# Antibody Fv mutants against Staphylococcus aureus holo-[acyl-carrier-protein] synthase

The site on Staphylococcus aureus holo-[acyl-carrier-protein] synthase posed a mixed chemical problem. Its hydrophobic side chains lay among basic and acidic ones, many in loops, so an antibody had to cover nonpolar surface without burying charges unpaired. All structures and binding outcomes described here were computed, not measured.

Target sequence: MIHGIGVDLIEIDRIQALYSKQPKLVERILTKNEQHKFNNFTHEQRKIEFLAGRFATKEAFSKALGTGLGKHVAFNDIDCYNDELGKPKIDYEGFIVHVSISHTEHYAMSQVVLEKSAF

Starting Fv: VH: EVQLVESGGGLVQPGGSLRLSCAASGFTVDSYVMNWVRQAPGKGLEWVGEIIYRLFDLTTHYAESVKGRFTISRDDSKNSLYLQMNSLKTEDTAVYYCAREARIRIRADDDDRYKAPWGQGTTVTVSS VL: DIVMTQTPLSLSVTPGQPASISCKSSQSVVYGDGRTLLNWVLQKPGQSPQRLIYEASNRDSGVPDRFSGSGSGTDFTLKISRVEAEDVGVYYCMQDLDFYTFGQGTKLEIK

Structure prediction before any mutation:
Amino acid sequence: MIHGIGVDLIEIDRIQALYSKQPKLVERILTKNEQHKFNNFTHEQRKIEFLAGRFATKEAFSKALGTGLGKHVAFNDIDCYNDELGKPKIDYEGFIVHVSISHTEHYAMSQVVLEKSAF
Amino acid sequence: EVQLVESGGGLVQPGGSLRLSCAASGFTVDSYVMNWVRQAPGKGLEWVGEIIYRLFDLTTHYAESVKGRFTISRDDSKNSLYLQMNSLKTEDTAVYYCAREARIRIRADDDDRYKAPWGQGTTVTVSS
Amino acid sequence: DIVMTQTPLSLSVTPGQPASISCKSSQSVVYGDGRTLLNWVLQKPGQSPQRLIYEASNRDSGVPDRFSGSGSGTDFTLKISRVEAEDVGVYYCMQDLDFYTFGQGTKLEIK
């Protein structure tokens, strides 16, 4: 049964501006695993696209909860990784999480569906 | 090991001011919701306030009984939390604790983020 | 504000006997994912508070299995299957969904 759906659309230029002013935001948005991937990109544009995609994903995750993350979950608690087919995934106890990320030259979008596990 | 140590308590006259400190070790204070909780002599636990890190901003909230008189802040370079208490009243007499709010477990990983440590407390006495 | 109400406020228990403490919240303490943000906290004589139970029924590390938490919605219970001398202190239920609010406390004594 679907618990909730969230979507977020973000301007990549806004993420670029935030990163330029506060580079430490990477540590607050990204998990250690995601920071490793972020730091392995050599091209600045790819770094910003990745950051924007992950930011949108965590916003969408928060919306899918229905009440937002509140104070008990930080963005860097939510690890979005790719499986062997390159599909984005998030592990969450008690849920099956569906993630899709897309971007254009100017925007990043992510959709998250939280489905209750049948346990 | 995750630890919290309060200091700065003492005897103060009504209307006076005092600043309490809470030094954190084993974790970074800027990553967690931090709370002040007090206990008047012979009484139960009473929440005083919190400091929440939002992604871009720090936000504080206070119990109505202290709002406008108490201010929570932190110094990330010292990994410390502070409670500035102004316009103190005799009813503010208590042991003051700092406490870290535990994260909700999203996935199985490092257990330390899911702990909810309390400090040992520091005593504030407001008396003529 | 979420008000937490404990009963009884005092217990006197013979060692080896069970104890039970009730807590009621004035409204739901359920997080967006369905978890219940209800905690039990023990303050032993002369010590600072320490959490025993989180999410209504999960024991913290190092807490003996004679402590168990249960309940849902707004009604919660802490049980101690066999009270020992080291269990003396004041037990608080506490919610952390919306700030912290504490029950009045239940003083447990050995008779």
């Amino acid at each position: 049964m679907i618990h909730g759906i969230g979507v977020d659309l973000i301007e990549i230029d806004r993420i670029q501006a935030l990163y330029s002013k506060q580079p430490k935001l990477v540590e607050r948005i990204l998990t250690k695993n995601e920071q490793h991937k972020f730091n392995n990109f050599t091209h600045e544009q790819r770094k910003i696209e990745f950051l924007a995609g992950r930011f949108a994903t965590k916003e969408a995750f928060s919306k899918a909860l229905g009440t937002g993350l509140g104070k008990h979950v930080a963005f860097n608690d939510i690890d979005c990784y790719n499986d062997e087919l390159g599909k984005p995934k998030i592990d969450y106890e008690g849920f099956i999480v569906h993630v899709s990320i897309s971007h254009t030259e100017h925007y990043a979008m992510s959709q998250v569906v939280l489905e209750k596990s049948a346990f | 090991e995750v630890q919290l140590v309060e200091s700065g308590g003492g005897l103060v006259q009504p209307g006076g001011s005092l600043r309490l400190s809470c030094a954190a070790s084993g974790f970074t204070v800027d990553s967690y919701v931090m709370n002040w909780v007090r206990q008047a002599p012979g009484k139960g636990l009473e929440w005083v306030g919190e400091i929440i890190y939002r992604l871009f901003d720090l936000t504080t909230h206070y119990a109505e009984s202290v709002k406008g008189r108490f201010t929570i802040s932190r110094d990330d370079s010292k990994n410390s939390l502070y409670l500035q208490m102004n316009s103190l009243k005799t009813e503010d007499t208590a042991v003051y604790y700092c406490a870290r709010e535990a994260r909700i477990r999203i996935r199985a990983d490092d257990d330390d983020r899911y702990k909810a440590p309390w400090g040992q407390g520091t005593t504030v006495t407001v008396s003529s | 504000d979420i008000v937490m109400t404990q009963t009884p406020l005092s217990l006197s228990v013979t060692p080896g006997q069970p104890a039970s403490i009730s807590c009621k919240s004035s409204q739901s303490v359920v997080y967006g994912d369905g978890r219940t943000l209800l905690n039990w906290v023990l303050q032993k004589p002369g010590q600072s508070p320490q959490r025993l139970i989180y999410e209504a029924s999960n024991r913290d590390s190092g807490v003996p299995d004679r402590f168990s938490g249960s309940g849902s919605g707004t009604d919660f219970t802490l049980k101690i299957s066999r009270v020992e001398a080291e269990d003396v202190g004041v037990y608080y239920c506490m919610q952390d969904l919306d700030f912290y609010t504490f029950g009045q406390g239940t003083k447990l004594e050995i008779k």

Heavy- and light-chain residues carry the prefixes H: and L:, target residues carry none, and numbering is sequential along each chain. Each mutant was made from, and compared with, the best design so far. Mutations were carried forward only where stated.

## H:p.Ile106Gln

The main point about H:p.Ile106Gln was that it left predicted binding about the same. In CDR-H3, isoleucine had packed against Val73 and Tyr92 and shared a backbone hydrogen bond with Glu93. Glutamine kept Tyr92 and met Asp77 instead of the others. A new salt bridge from L:Arg35 to Glu93 may have helped compensate.

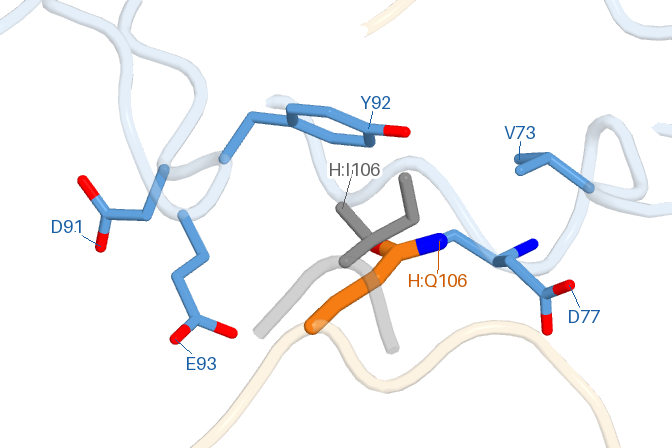
H:p.Ile106Gln, with the old side chain gray, the new one orange, and target residues including Val73, Asp77, Tyr92 and Glu93 blue. In every panel, a dashed line is a polar contact in that particular model; the discussion ignores those that don't recur across predictions.

## H:p.Leu55Ala/H:p.Arg105Lys

Against the best design so far, H:p.Leu55Ala/H:p.Arg105Lys was predicted to give a far poorer binder. The CDR-H2 leucine had nestled among Arg28, Ile29, Phe55 and Phe75, while the CDR-H3 arginine lay against Glu93. The mutant could not be placed reliably on the target. Loss of leucine's hydrophobic bulk was a plausible cause, but neither mutation was tested alone.

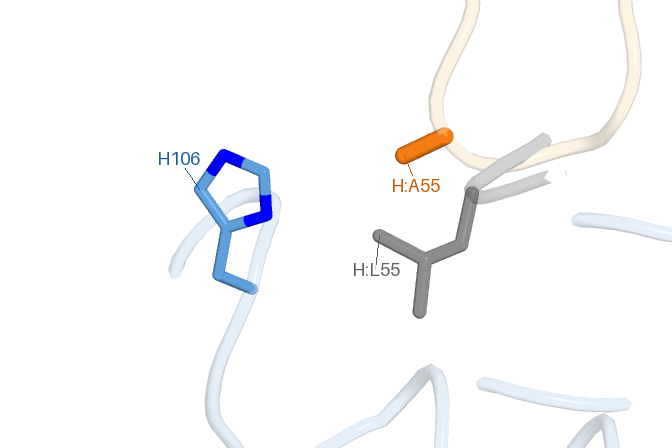
H:p.Leu55Ala near target His106, with the old binder laid onto the new pose.

## L:p.Gly32Pro

With L:p.Gly32Pro in place, binding was expected to improve slightly, and the mutation was carried forward. Proline preserved this CDR-L1 position's backbone hydrogen bond to His3 and added contact with Leu65. Its compact ring probably offered a little nonpolar surface without crowding the neighbouring target loop.

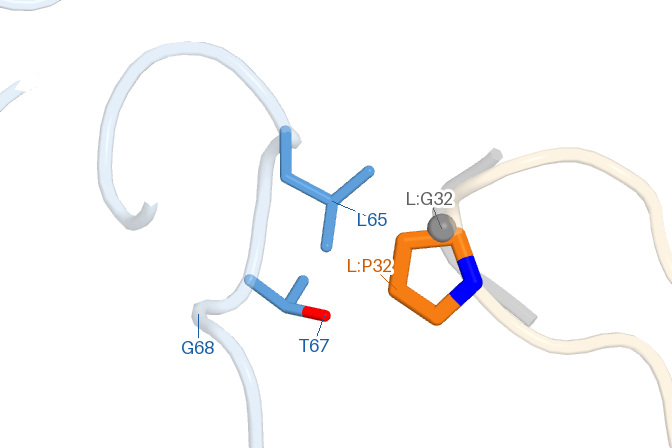
L:p.Gly32Pro with target Leu65, Thr67 and Gly68.

## H:p.Tyr53Gln

In terms of predicted binding, H:p.Tyr53Gln was inferior to the best design so far. The CDR-H2 tyrosine had rested against Arg28 and hydrogen-bonded to it, whereas glutamine hardly reached it. Packing of H:Phe56 against Phe55 and of H:Glu101 against Lys71 also disappeared. In this background, the amide apparently could not replace the ring.

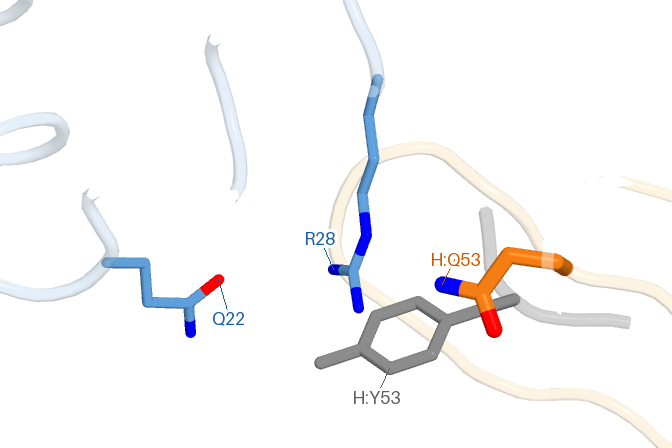
H:p.Tyr53Gln with target Gln22 and Arg28.

## H:p.Tyr53Trp/H:p.Ile104Arg

When H:p.Tyr53Trp/H:p.Ile104Arg was made, computed binding stayed about level. Tryptophan still lay against Arg28, though without the hydrogen bond. In CDR-H3, arginine kept the packing and backbone hydrogen bond with His72 and also reached Val73, while H:Glu101 lost its salt bridge to Lys71. Reliance on a main-chain bond may explain why H:Ile104 tolerated so different a replacement.

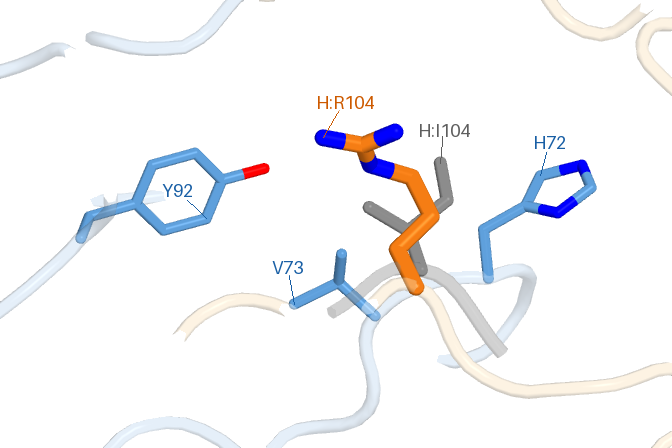
H:p.Ile104Arg with target His72, Val73 and Tyr92.

## L:p.Arg35Trp

Following L:p.Arg35Trp, the complex was predicted to be far less stable. The CDR-L1 arginine had only grazed Tyr92 and Glu93, and no dependable binding geometry emerged with tryptophan. Such light contact did not explain so large a loss, although a bulky indole might have disturbed the loop.

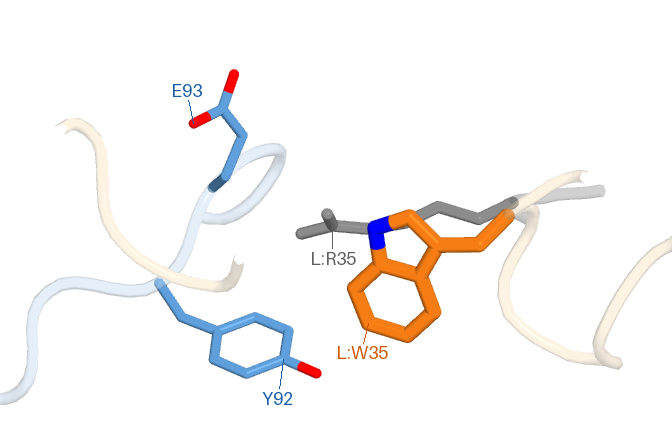
L:p.Arg35Trp with target Tyr92 and Glu93.

## H:p.Tyr53Glu

The key result for H:p.Tyr53Glu was a stronger predicted interaction, and it was carried forward. Glutamate replaced tyrosine's packing and hydrogen bond with a salt bridge to Arg28, on a target helix. H:Phe56 shifted from Leu18 and Phe55 toward Gln22, Lys24 and Arg28. Charge pairing probably helped here, though the rearrangement may also have contributed.

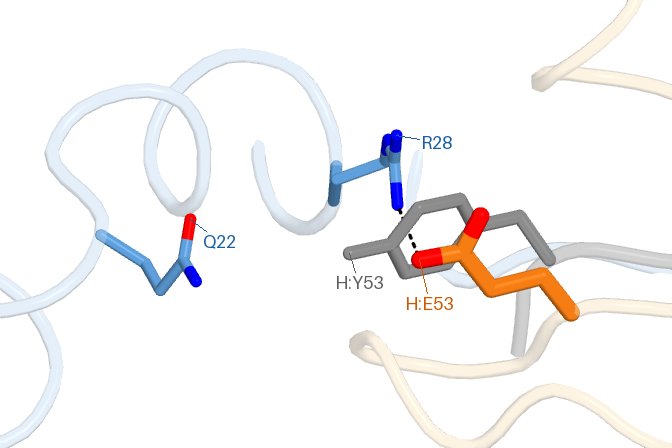
H:p.Tyr53Glu with target Gln22 and Arg28.

## H:p.Phe56Tyr/H:p.Arg103His

Relative to the best design so far, H:p.Phe56Tyr/H:p.Arg103His was predicted to bind far more poorly. The CDR-H2 phenylalanine had contacted Gln22, Lys24, Leu25 and Arg28, and the CDR-H3 arginine had formed a salt bridge with Asp77 and a hydrogen bond with Asn76. The mutant's placement was uncertain. Histidine, shorter and mostly neutral, would pair poorly with aspartate, and tyrosine's hydroxyl could be costly to bury, so either might have been responsible.

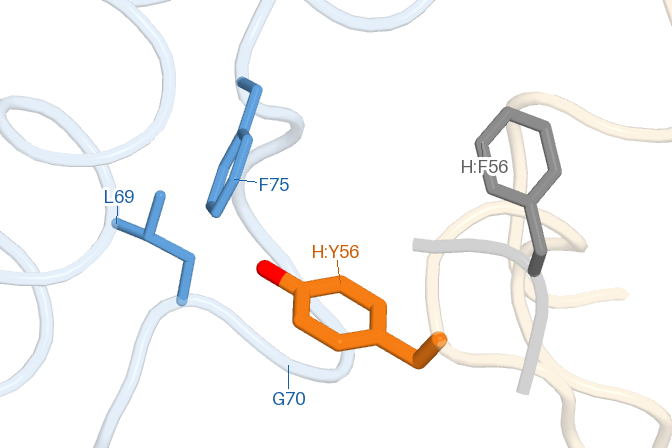
H:p.Phe56Tyr near target Leu69, Gly70 and Phe75, with the old binder laid onto the new pose.

## H:p.Arg113Tyr/L:p.Asp96Thr

With H:p.Arg113Tyr/L:p.Asp96Thr, binding was expected to be compromised. In CDR-H3, tyrosine gave up arginine's salt bridge to Asp77 and only skimmed that residue and Lys32. In CDR-L3, threonine lacked the backbone hydrogen bond to His72. H:Ile106 also lost its hold on Val73 and Glu93, suggesting a wider loosening that could not be assigned to either mutation.

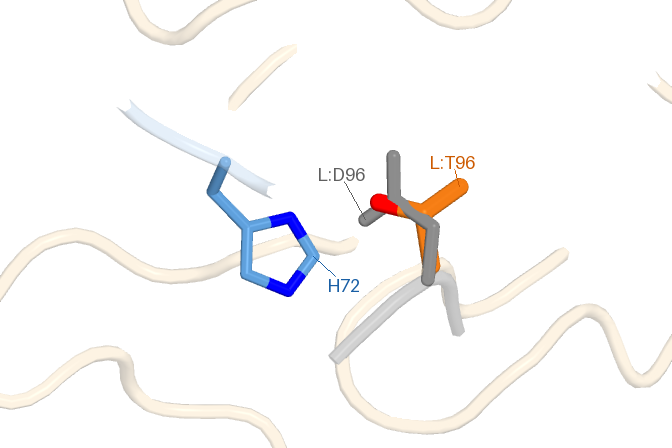
L:p.Asp96Thr with target His72.

## H:p.Glu101Thr

For modelled binding, H:p.Glu101Thr was on par with the best design so far. The CDR-H3 glutamate had packed against Lys71 and formed a salt bridge with it, whereas threonine merely brushed His72. That bridge appeared dispensable, perhaps because new contacts, including H:Arg103 with Ala74 and H:Arg113 with the Asn76 backbone, offset its loss.

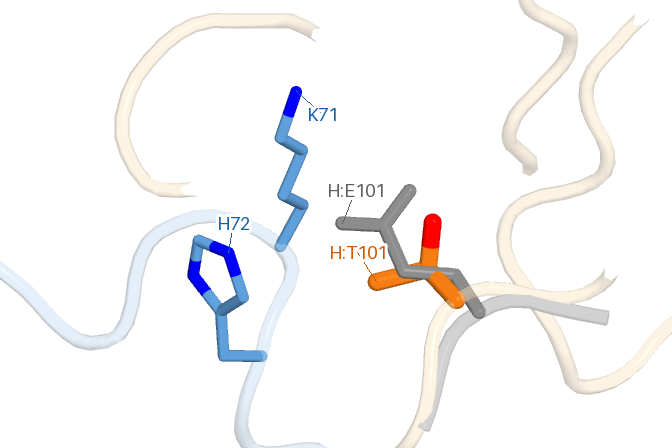
H:p.Glu101Thr with target Lys71 and His72.

## H:p.Phe56Tyr/L:p.Pro32His

When H:p.Phe56Tyr/L:p.Pro32His was introduced, predicted binding fell sharply. Tyrosine settled against Leu18 and Phe55, leaving phenylalanine's contacts around Leu25. Histidine kept Leu65, reached Thr67 and hydrogen-bonded to the Gly68 backbone, but the bond to His3 vanished and L:Tyr31 no longer packed against Leu65 or Leu69. Crowding of CDR-L1 was plausible, although the tyrosine could not be excluded as a cause.

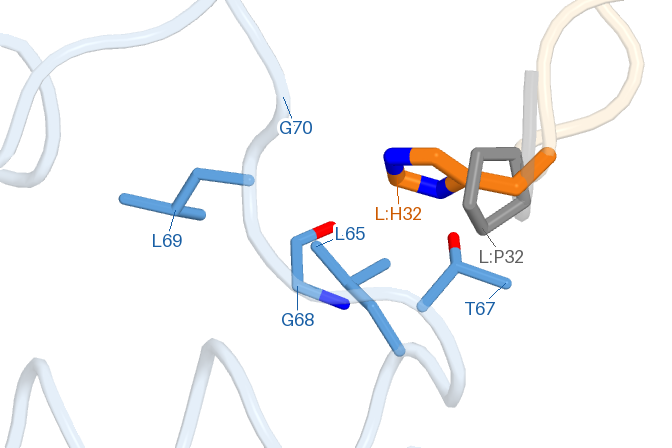
L:p.Pro32His with target Leu65, Thr67, Gly68 and Leu69.

## H:p.Arg54Gly

After H:p.Arg54Gly, the modelled complex was about equally stable. This CDR-H2 arginine had made only glancing contact with Leu69, Gly70 and Phe75, and glycine scarcely met Arg28. H:Asp30 lost its salt bridges, while H:Leu55 gained contact with Leu25 and a backbone hydrogen bond to Arg28. The arginine side chain seemed to contribute little.

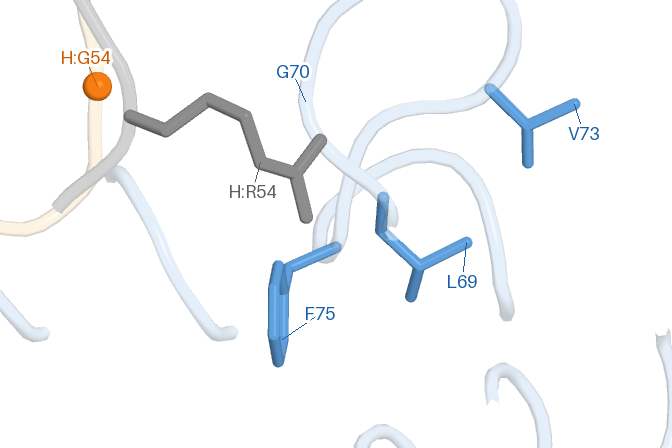
H:p.Arg54Gly with target Leu69, Gly70, Val73 and Phe75.

## H:p.Asp30Gln

The finding for H:p.Asp30Gln was that it left the predicted interaction essentially unchanged. The CDR-H1 aspartate had formed salt bridges with Lys24 and Arg28, while glutamine only grazed Arg28. H:Glu53 and H:Leu55 closed in on Arg28, which may have made up the difference. Surface salt bridges also often add little, because water competes for both charges.

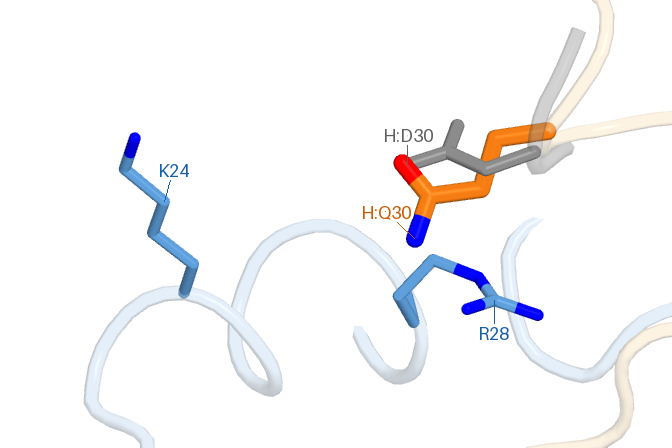
H:p.Asp30Gln with target Lys24 and Arg28.

## H:p.Glu53Gln/H:p.Glu101Thr

Against the best design so far, H:p.Glu53Gln/H:p.Glu101Thr was predicted to give a better binder, and both mutations were carried forward. The glutamates' salt bridges to Arg28 and Lys71 were lost. Glutamine instead lay along Arg28, and threonine hardly touched His72. H:Leu55 gained packing and a backbone hydrogen bond with Arg28, and H:Phe56 regained Leu18.

Threonine alone had been neutral, and glutamine had been unfavourable when it replaced tyrosine with H:Glu101 present. The benefit therefore seemed to depend on the combination, possibly through better seating of CDR-H2, but the contacts did not show how the positions were coupled.

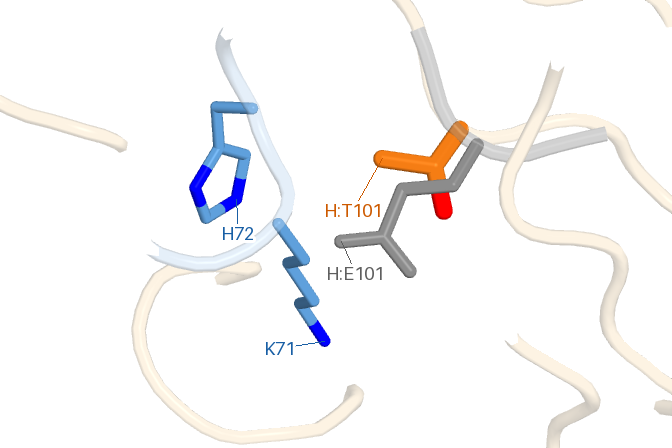
H:p.Glu101Thr with target Lys71 and His72.

## L:p.Pro32Gly

With L:p.Pro32Gly, binding was expected to be largely untouched. Glycine retained the backbone hydrogen bond to His3 and gave up Leu65, while H:Arg105 and L:Arg35 picked up contacts with Glu93. Proline's earlier slight advantage was not evident in this background, but proline remained in the design.

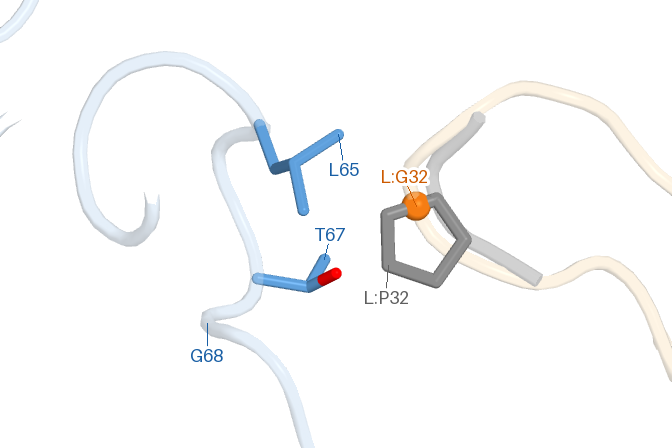
L:p.Pro32Gly with target Leu65, Thr67 and Gly68.

## L:p.Asp33Ile

In terms of computed binding, L:p.Asp33Ile was far inferior to the best design so far. The CDR-L1 aspartate had lain against Tyr92 and Phe95 and hydrogen-bonded to Tyr92. Isoleucine kept the packing and added Leu65, but lost the hydrogen bond. L:Tyr31 also lost Leu65, and H:Ile106 lost its backbone bond to Glu93. The branched side chain probably removed a useful polar anchor while displacing its neighbour.

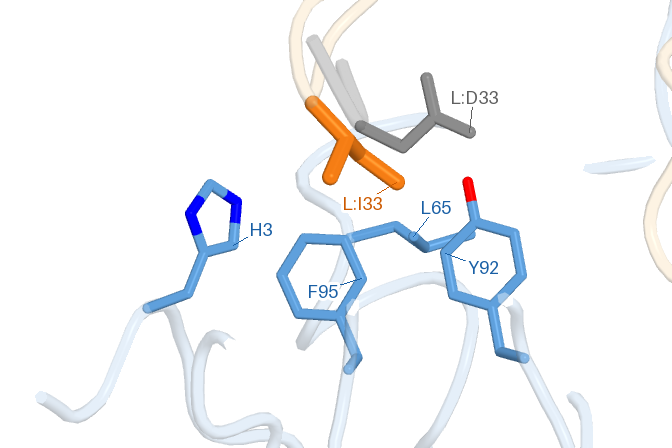
L:p.Asp33Ile with target His3, Leu65, Tyr92 and Phe95.

## L:p.Pro32Tyr

When L:p.Pro32Tyr was made, predicted binding dropped steeply. Tyrosine spread beyond Leu65 to Thr67, Gly68 and Leu69 and hydrogen-bonded to Thr67. However, the backbone bond to His3 was lost, as was that between H:Ile106 and Glu93. As with histidine, a large ring seemed to gain local contacts by pushing CDR-L1 out of position.

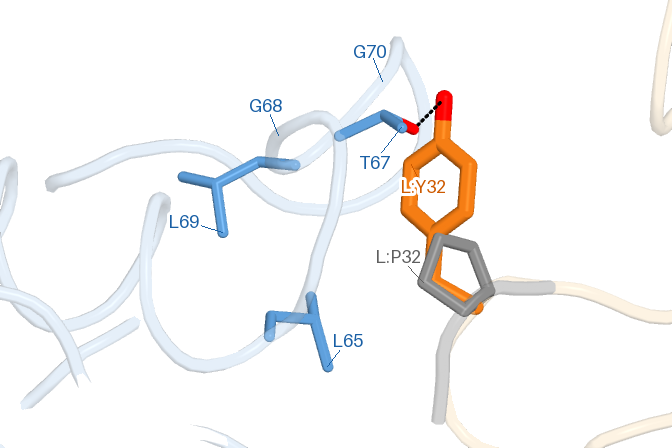
L:p.Pro32Tyr with target Leu65, Thr67, Gly68 and Leu69.

## H:p.Ile106His/L:p.Tyr31Leu

Following H:p.Ile106His/L:p.Tyr31Leu, the complex was predicted to be much less stable. Histidine kept Asp77 and Tyr92 and bonded to the Asp77 backbone, but gave up Val73, Ile78 and Glu93. The CDR-L1 tyrosine had covered Leu65, Leu69 and Val73 and bonded to the Leu69 backbone, whereas leucine made no lasting contact. The earlier tolerance of H:p.Ile106Gln pointed toward the lost tyrosine, although neither mutation was isolated.

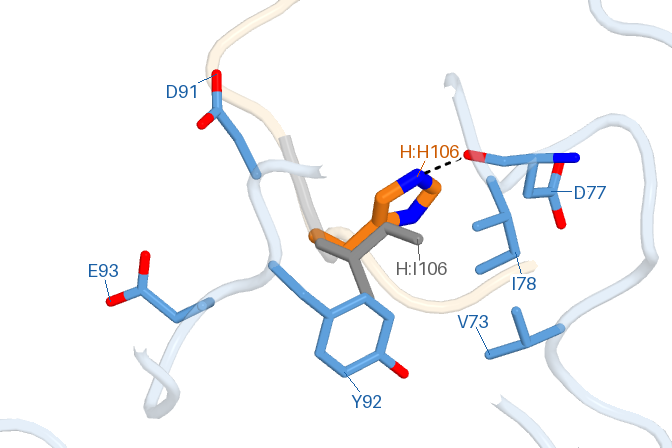
H:p.Ile106His with target Val73, Asp77, Ile78, Tyr92 and Glu93.

## Final design: H:p.Tyr53Gln/H:p.Glu101Thr/L:p.Gly32Pro

The best design overall carried these three mutations. It was predicted to bind far better than the starting Fv, and its interface was modelled with confidence.

Final Fv: VH: EVQLVESGGGLVQPGGSLRLSCAASGFTVDSYVMNWVRQAPGKGLEWVGEIIQRLFDLTTHYAESVKGRFTISRDDSKNSLYLQMNSLKTEDTAVYYCARTARIRIRADDDDRYKAPWGQGTTVTVSS VL: DIVMTQTPLSLSVTPGQPASISCKSSQSVVYPDGRTLLNWVLQKPGQSPQRLIYEASNRDSGVPDRFSGSGSGTDFTLKISRVEAEDVGVYYCMQDLDFYTFGQGTKLEIK

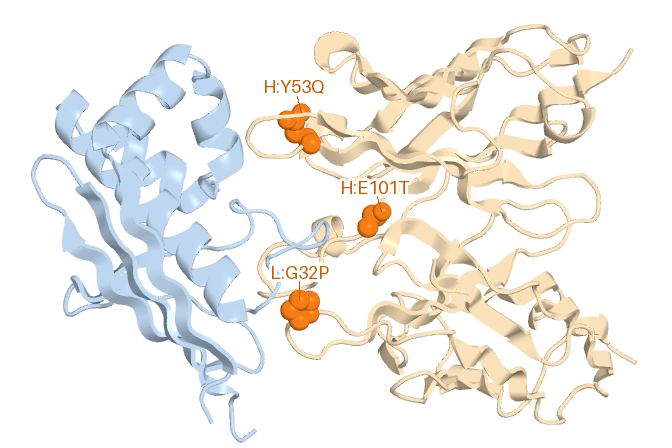
The whole final complex, with the target pale blue, the binder pale orange and side chains that differ from the start as orange spheres.

## What the predictions favoured

The predictions favoured keeping hydrophobic side chains on the target's nonpolar patches: H:Leu55 on Ile29 and Phe75, H:Phe56 on Leu18, Leu25 and Phe55, and L:Tyr31 on Leu65, Leu69 and Val73. They also favoured the positive charges of H:Arg103 and H:Arg113 beside Asp77. All five were changed only in double mutants, so their individual importance remained an inference.

In CDR-L1, they favoured a small residue, L:Pro32 or glycine, that preserved the backbone bond to His3, followed by polar L:Asp33 bonding to Tyr92. Backbone bonds from H:Ile104 and L:Asp96 held His72, and H:Glu50, never varied, paired with Lys71. Opposite Arg28 the preference depended on context: H:Glu53 did best alongside H:Glu101, and H:Gln53 alongside H:Thr101. The charges of H:Asp30, H:Arg54 and H:Glu101 were individually dispensable.

The changes to avoid were aromatic rings in place of L:Pro32, isoleucine in place of L:Asp33 and tryptophan in place of L:Arg35. Added contact was not predicted to help when it cost the hydrogen bonds to His3 or Tyr92.